Substitutions in a nanobody modelled against NsrR

The target was the HTH-type transcriptional repressor NsrR from Enterobacterales: MQLTSFTDYGLRALIYMASLPPDKMTSISEVTEVYGVSRNHMVKIINQLSRVGFVTAVRGKNGGIRLGKPAETIRLGDVVRALEPLSLVNCNSTFCHITPACRLKQVLQQGVQNFLEELDSHTLADMVEDNPSLYKLLLVE

The starting binder was a nanobody, numbered sequentially along its chain: QVQLQESGGGLVQPGGSLRLSCAASGTAVSKSYLGWYRQAPGKERELVASIRVKGRTYYAESVEGRFTISRDNVKNTLYLQMNSLKPEDTAMYYCRDYISDSWGQGTQVTVSS

The predicted pose of the binder on its target:
Amino acid sequence: MQLTSFTDYGLRALIYMASLPPDKMTSISEVTEVYGVSRNHMVKIINQLSRVGFVTAVRGKNGGIRLGKPAETIRLGDVVRALEPLSLVNCNSTFCHITPACRLKQVLQQGVQNFLEELDSHTLADMVEDNPSLYKLLLVE
Amino acid sequence: QVQLQESGGGLVQPGGSLRLSCAASGTAVSKSYLGWYRQAPGKERELVASIRVKGRTYYAESVEGRFTISRDNVKNTLYLQMNSLKPEDTAMYYCRDYISDSWGQGTQVTVSS
Repeated sequence: MQLTSFTDYGLRALIYMASLPPDKMTSISEVTEVYGVSRNHMVKIINQLSRVGFVTAVRGKNGGIRLGKPAETIRLGDVVRALEPLSLVNCNSTFCHITPACRLKQVLQQGVQNFLEELDSHTLADMVEDNPSLYKLLLVE
Repeated sequence: QVQLQESGGGLVQPGGSLRLSCAASGTAVSKSYLGWYRQAPGKERELVASIRVKGRTYYAESVEGRFTISRDNVKNTLYLQMNSLKPEDTAMYYCRDYISDSWGQGTQVTVSS
């Protein structure tokens, strides 16, 4: 099972911004250079993150993007809920019509909920704190 | 509600040392993301140092190697040890809690010969 590239790079963009000094602005161009991804894809990701409040964009000469709230208050599960389509089974499939009470769907939905609950126990800050190897790879210091 | 109170500022000669204190209430410094800022006359407020919840520190380039941020969980207090002070370090110094976005009132540090 893989997260979509939208969610994957959304998480990576937030991790990069969390690794910067407090209130330090960055740009979509800088984030795309760090991860080697297309600018058009990252613009859509940042727009969605801004819409849901995880990123703040500031216009003007000294503007850019930064985290919209402290990384310590951003739960990984909330980011995934905002970015990832989380349906594992289409209940309109012929399989659902043959199985009693869609027990497979219920089990898979519980699996998704357990996955999200694990992510809810971690913050964005947990991904960057006490991680000197990460800071070296991102070339932030 | 979170309240922060700075102390320990004063007049010091170049090359001297001071330790600033920021007493916190309404939050535990061990569970807070805290920082020191300064504002010189006619300049914008700038970040000097910060310490994250699990202890990762950051220092502005202008103070790296001379200043040390720390905290005392028993006294619930944030510190800034300032060594090898320069006239350029003259400013009002403020502590901040990033999680609640609370600020102290500031303490003046003046470095002059």

All structures and changes in binding described here were predicted, not measured.

With p.Arg56Gln in CDR2 and p.Arg96Gly in CDR3, the first mutant was expected to bind less tightly than its parent, the starting design. In the parent, Arg56 lay against the target's Tyr135, and Arg96 formed a salt bridge with the target's Asp23. The mutant could not be placed reliably on the target. Glycine cannot form a salt bridge, and two positive charges had been removed from beside an acidic surface, but the effects of the two substitutions could not be separated.

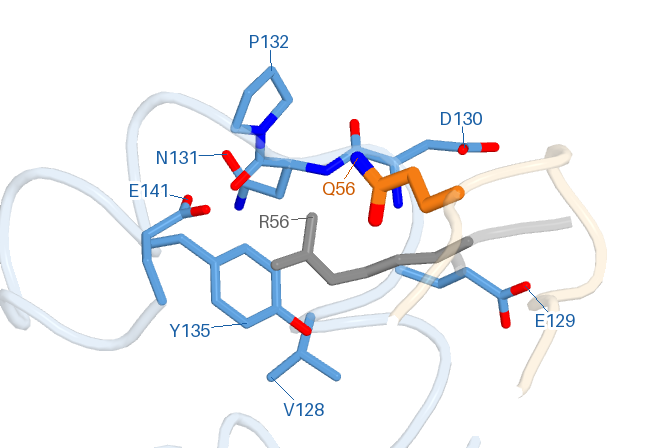
The p.Arg56Gln site near target Glu129 and Tyr135, with the mutant overlaid on the parent's pose, the old side chain in gray, the new one in orange and target residues in blue. Here and below, any dashes link polar atoms that lie close in one sampled model; the text follows the consensus of the predictions, so the two can differ.

The predicted effect of p.Arg52Asn on binding, judged against the parent, was a reduction. Arg52 of CDR2 had hydrogen-bonded to the backbone of the target's Ala18, paired with the charge of Glu72 and rested against Glu129. No dependable binding arrangement emerged with asparagine, which is polar but neutral and probably too short to span these partners.

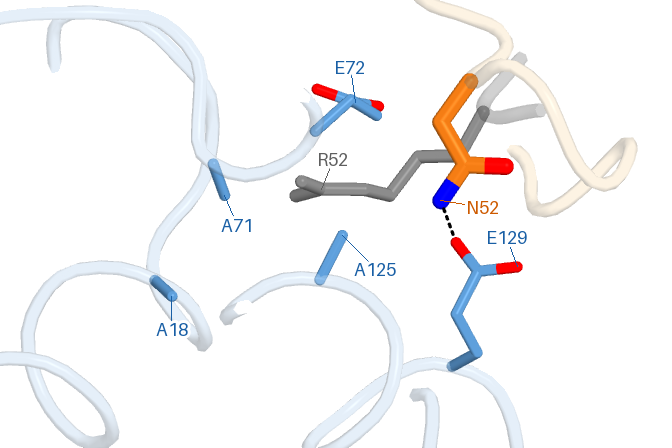
The p.Arg52Asn substitution with target Ala18, Glu72 and Glu129.

The next mutant carried p.Ser50Phe in CDR2, and the computed outcome was a decline in binding. Ser50 had only grazed the target's Pro22. Aromatic rings often stack well on proline, yet this mutant's position on the target was uncertain, suggesting that the site offered too little room for a ring.

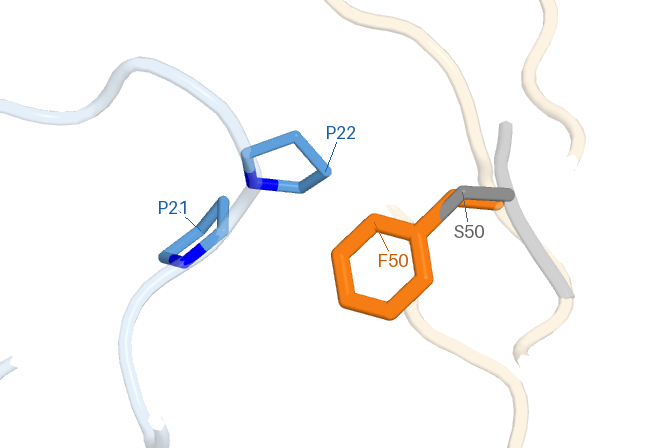
The p.Ser50Phe substitution beside target Pro21 and Pro22.

With p.Tyr33Val in CDR1 and p.Arg56Leu in CDR2, the binder was expected to bind less tightly. Tyr33 had lain against the target's Pro22 and Glu72, and Arg56 against its Tyr135. The mutant gave no trustworthy model of the complex. Valine lacks the reach and flat face of a ring, which may have mattered, although the leucine could also have been responsible.

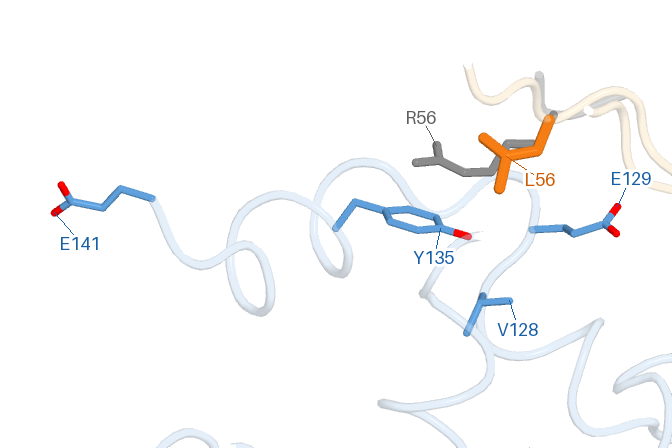
The p.Arg56Leu substitution with target Val128, Glu129 and Tyr135.

Relative to the parent, the modelled effect of p.Lys54Arg was a reduction in binding. Lys54 of CDR2 had formed a salt bridge with the target's Asp126 while resting on Glu129 and hydrogen-bonding to it through the backbone. Arginine preserved the charge, but the mutant could not be positioned with confidence. Its broad guanidinium group may have fitted this acidic site less well than the compact amino group of lysine.

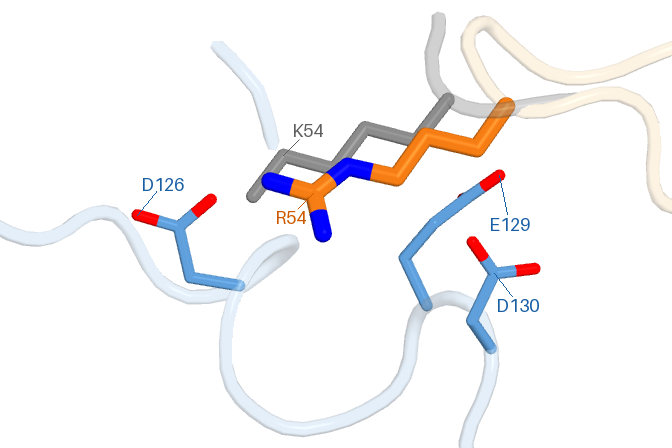
The p.Lys54Arg substitution with target Asp126, Glu129 and Asp130.

In CDR3, p.Tyr98Val was introduced, and the predicted outcome was an improvement in binding. Valine sat against the target's Pro22 as tyrosine had, so a small nonpolar side chain evidently sufficed there. Elsewhere, the binder's Tyr37 lost its hydrogen bond to the target's Asp23, and Gly55 its backbone hydrogen bond to Glu129. The contacts therefore did not explain the gain. This mutant became the parent.

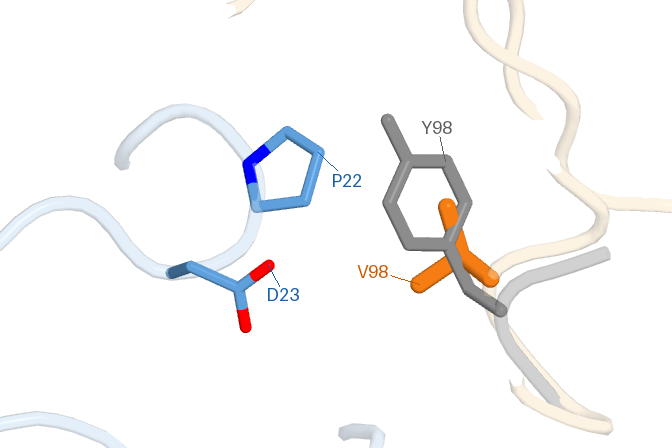
The p.Tyr98Val substitution beside target Pro22 and Asp23.

With p.Ile99Leu in CDR3, the binder was expected to bind less tightly than the new parent. Isoleucine had touched the target's Glu72, whereas leucine touched both Glu72 and Pro70. The model also gained a salt bridge from the binder's Lys54 to Asp126, along with a Gly55 backbone hydrogen bond and Arg56 packing at the target's Glu129. These added contacts did not account for the decline, and Ile99 was retained.

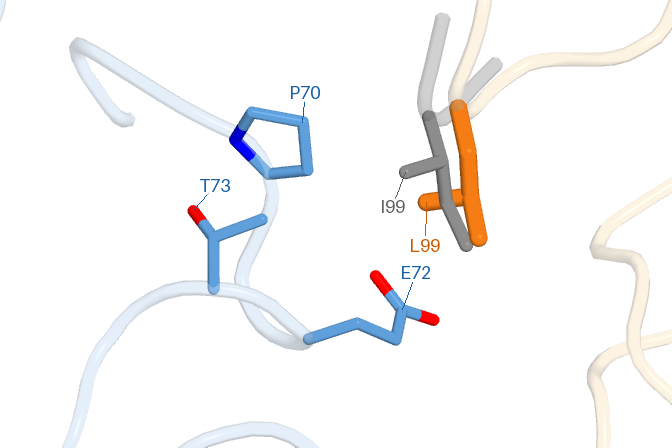
The p.Ile99Leu substitution with target Pro70, Glu72 and Thr73.

The computed effect of p.Ser50Asp on binding was a large reduction. In this parent, Ser50 rested against the target's Pro22, and with aspartate no convincing complex was obtained. A carboxylate would be costly to bury against a nonpolar proline ring. Together with the phenylalanine mutant, this suggested a site suited to a small, uncharged residue.

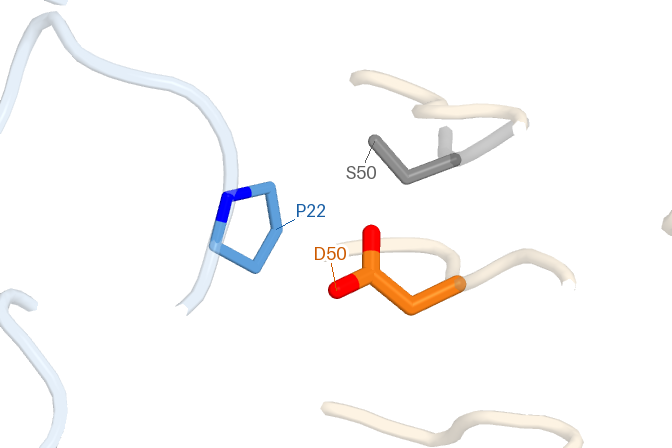
The p.Ser50Asp substitution beside target Pro22.

Another mutant carried p.Arg52Thr, and the predicted outcome was a steep decline in binding. The parent's Arg52 had bonded to the backbone of the target's Ala18 and formed salt bridges with Glu72 and Glu129. The mutant's placement was unresolved. Like asparagine, threonine probably lacked the length and charge to take over this role.

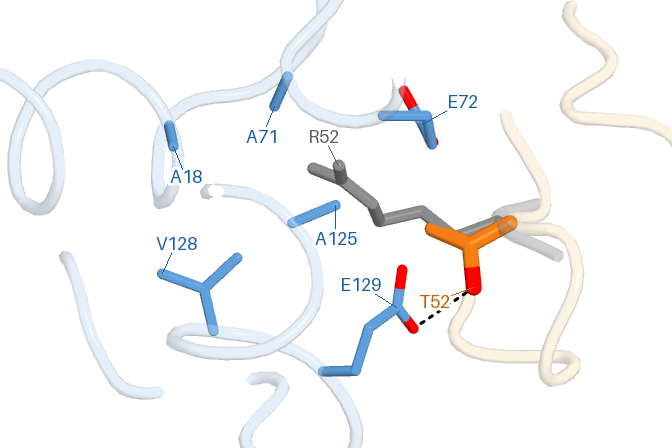
The p.Arg52Thr substitution with target Ala18, Glu72 and Glu129.

With p.Val53Ile and p.Arg56Met, both in CDR2, the binder was expected to bind more tightly. Val53 had made only marginal contact with the target's Glu129, while the larger isoleucine packed against Glu72. Methionine kept the contact that arginine had made with the target's Tyr135 and added one with Glu129, although the binder's Ser50 drew away from Pro22. Nonpolar side chains can lie along the carbon stems of glutamates, and fuller packing of this kind may have helped. Neither substitution could be credited alone, and both passed into the new parent.

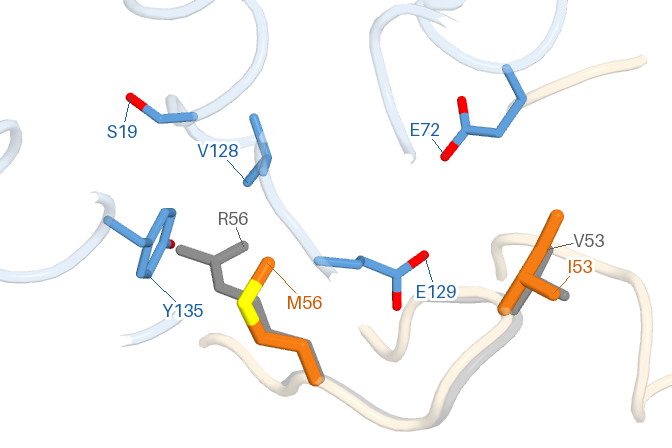
The p.Val53Ile and p.Arg56Met substitutions with target Glu72, Glu129 and Tyr135.

Judged against that parent, the predicted effect of p.Ile53Leu on binding was roughly neutral. Leucine lay against the target's Glu72 much as isoleucine had, and the binder's Met56 gained a contact with the target's Val128. Position 53 thus appeared to accept either branching pattern at this size. The parent kept Ile53.

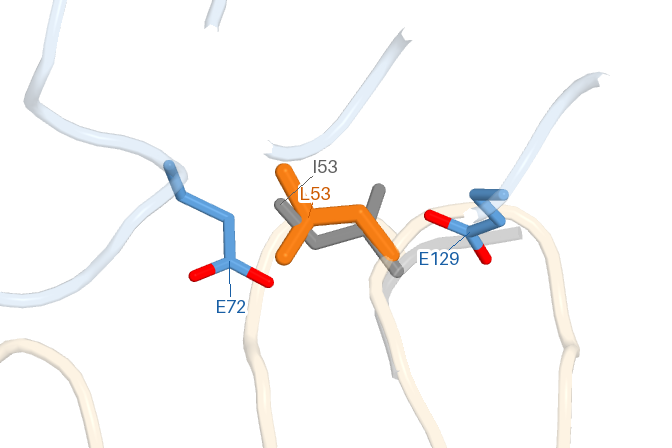
The p.Ile53Leu substitution with target Glu72 and Glu129.

The binder was next given p.Ile53Leu together with p.Ile99Trp, and the computed outcome was a sharp decline in binding. Both isoleucines had rested on the target's Glu72, and the mutant yielded no reliable complex. Because p.Ile53Leu alone had made little difference, tryptophan was the likelier cause. Even leucine had been unfavorable at position 99, so the site seemed sensitive to shape, and a bulky indole was a much greater departure from isoleucine.

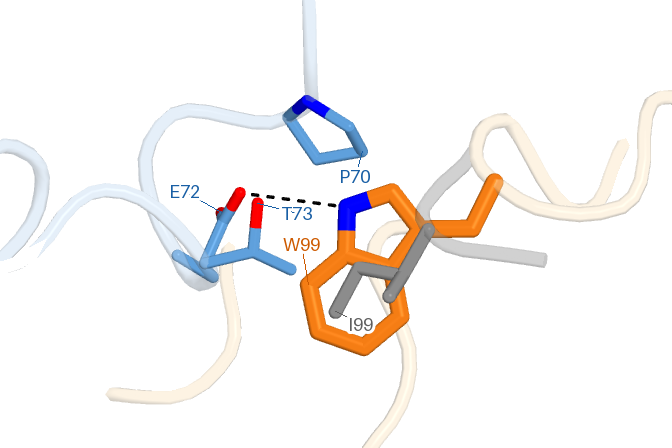
The p.Ile99Trp substitution with target Pro70, Glu72 and Thr73.

With p.Tyr58Met in CDR2 and p.Arg96Lys in CDR3, the binder was expected to bind less tightly. Tyr58 had lain against the target's Pro21, and methionine touched both Pro21 and Leu20. Lysine preserved the salt bridge that Arg96 had made with the target's Asp23, and the framework residue Tyr37 regained its hydrogen bond to that aspartate. The contacts gave no clear reason for the decline. A ring may have suited Pro21 better, or arginine may have suited Asp23 better, but neither substitution was tested alone.

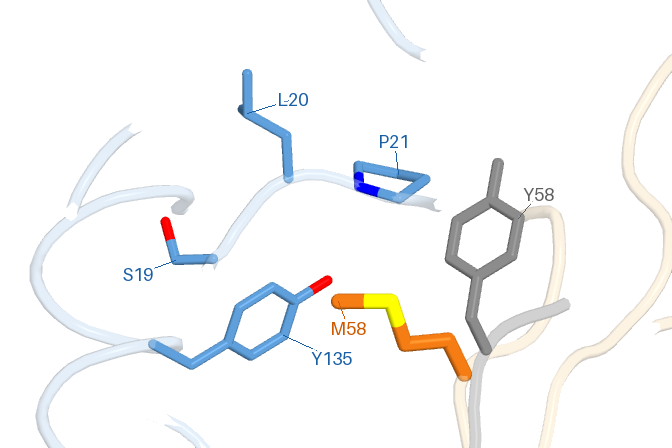
The p.Tyr58Met substitution with target Leu20 and Pro21.

The modelled effect of p.Arg52Ser combined with p.Lys54Phe was a large reduction in binding. Arg52 had engaged the target's Ala18 backbone, Glu72 and Glu129, while Lys54 had formed salt bridges with Asp126 and Asp130 and also contacted Glu129. Neither replacement could pair with a carboxylate, and the mutant had no well-defined position on the target. Loss of charge complementarity was a plausible cause, though its division between the two sites was unknown.

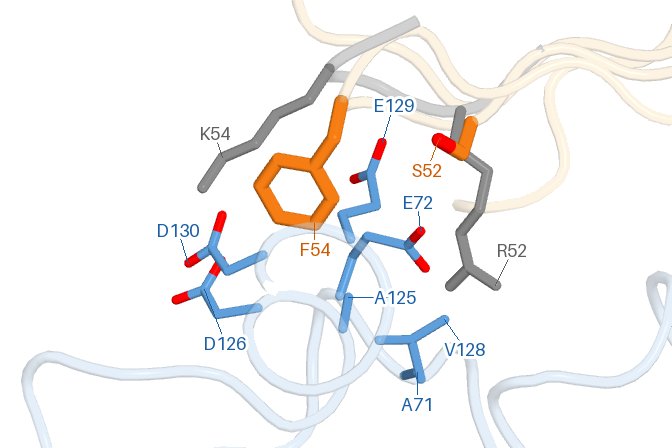
The p.Arg52Ser and p.Lys54Phe substitutions, overlaid on the parent's pose, with target Glu72, Asp126, Glu129 and Asp130.

A further mutant carried p.Arg52His, and the predicted outcome was a severe decline in binding. No credible complex replaced the one in which Arg52 reached the target's Ala18 backbone, Glu72 and Glu129. Histidine can donate hydrogen bonds, but it is shorter and mostly uncharged at neutral pH. As with the other replacements here, the result pointed to a need for a long, positively charged donor.

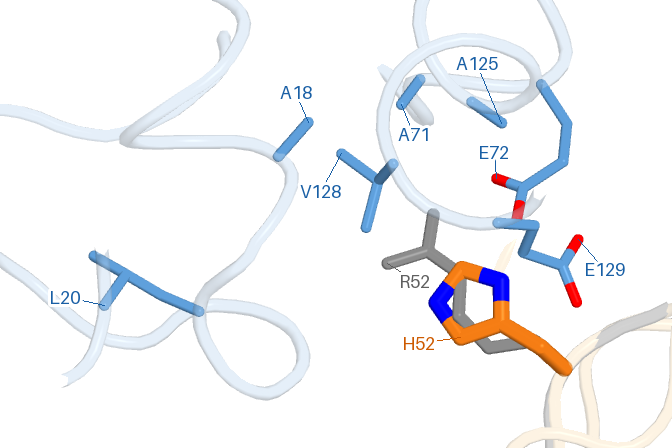
The p.Arg52His substitution, overlaid on the parent's pose, with target Ala18, Glu72 and Glu129.

With p.Ser50Asp and p.Tyr58Leu, the binder was expected to bind far less tightly. Ser50 had just brushed the target's Pro22, and Tyr58 had rested on Pro21, but the mutant could not be modelled confidently in place. The aspartate alone had been very unfavorable in an earlier parent and could have accounted for the result, so little was learned about leucine at position 58.

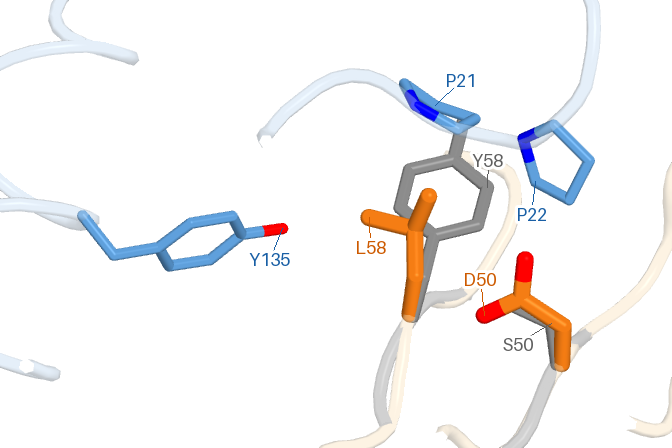
The p.Ser50Asp and p.Tyr58Leu substitutions, overlaid on the parent's pose, with target Pro21, Pro22 and Tyr135.

The computed effect of p.Tyr33His on binding, judged against the parent, was an improvement. Histidine kept the packing that this CDR1 position had made on the target's Pro22 and Glu72 and added a hydrogen bond to Glu72. The binder's Arg52 gave up its salt bridge with Glu72 and gained a hydrogen bond to the backbone of the target's Leu20, while Met56 came into contact with Val128. The smaller ring probably served both neighbors, offering a flat face to the proline and a donor to the glutamate. The substitution was kept.

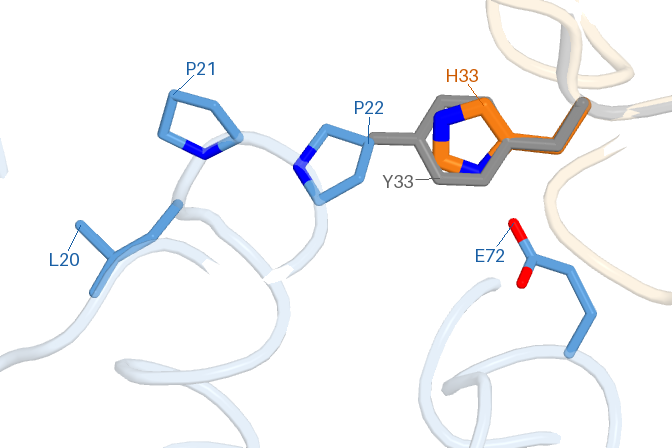
The p.Tyr33His substitution with target Leu20, Pro22 and Glu72.

This mutant was the best design overall, carrying p.Tyr33His, p.Val53Ile, p.Arg56Met and p.Tyr98Val. It was predicted to bind far better than the starting design, although its modelled interface was only moderately certain.

Its sequence was: QVQLQESGGGLVQPGGSLRLSCAASGTAVSKSHLGWYRQAPGKERELVASIRIKGMTYYAESVEGRFTISRDNVKNTLYLQMNSLKPEDTAMYYCRDVISDSWGQGTQVTVSS

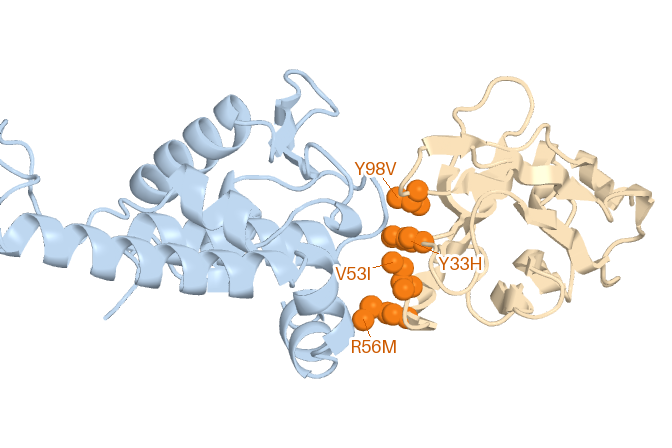
The whole final complex, with the target in pale blue, the binder in pale orange and the side chains that differ from the starting design as orange spheres.

Overall, the predictions favored a binder that met the target's acidic helical surface with specific basic side chains from CDR2. Arginine at binder position 52 reached the backbone of the target's Ala18 and Leu20 and lay on Glu129, and every shorter replacement was unfavorable. Lysine at 54 paired with Asp126 and Asp130 and was preferred even to arginine, while the backbone of binder residues 53 to 55 hydrogen-bonded to Glu129. In CDR3, Arg96 paired with the target's Asp23, though its contribution was never isolated.

Around these polar contacts, the predictions favored closely fitted packing. The target's loop at Pro21 and Pro22 was covered by the binder's Tyr58, framework Leu47, a small neutral Ser50, a compact Val98 and His33. That histidine also hydrogen-bonded to the target's Glu72, which was flanked by isoleucine or leucine at binder position 53 and isoleucine at 99. Methionine at 56, gained together with Ile53, lay across the target's Val128, Glu129 and Tyr135. The changes to avoid, as modelled, were shortening Arg52, replacing Lys54, placing a large or acidic residue at 50, and exchanging Ile99 for leucine or, probably, tryptophan.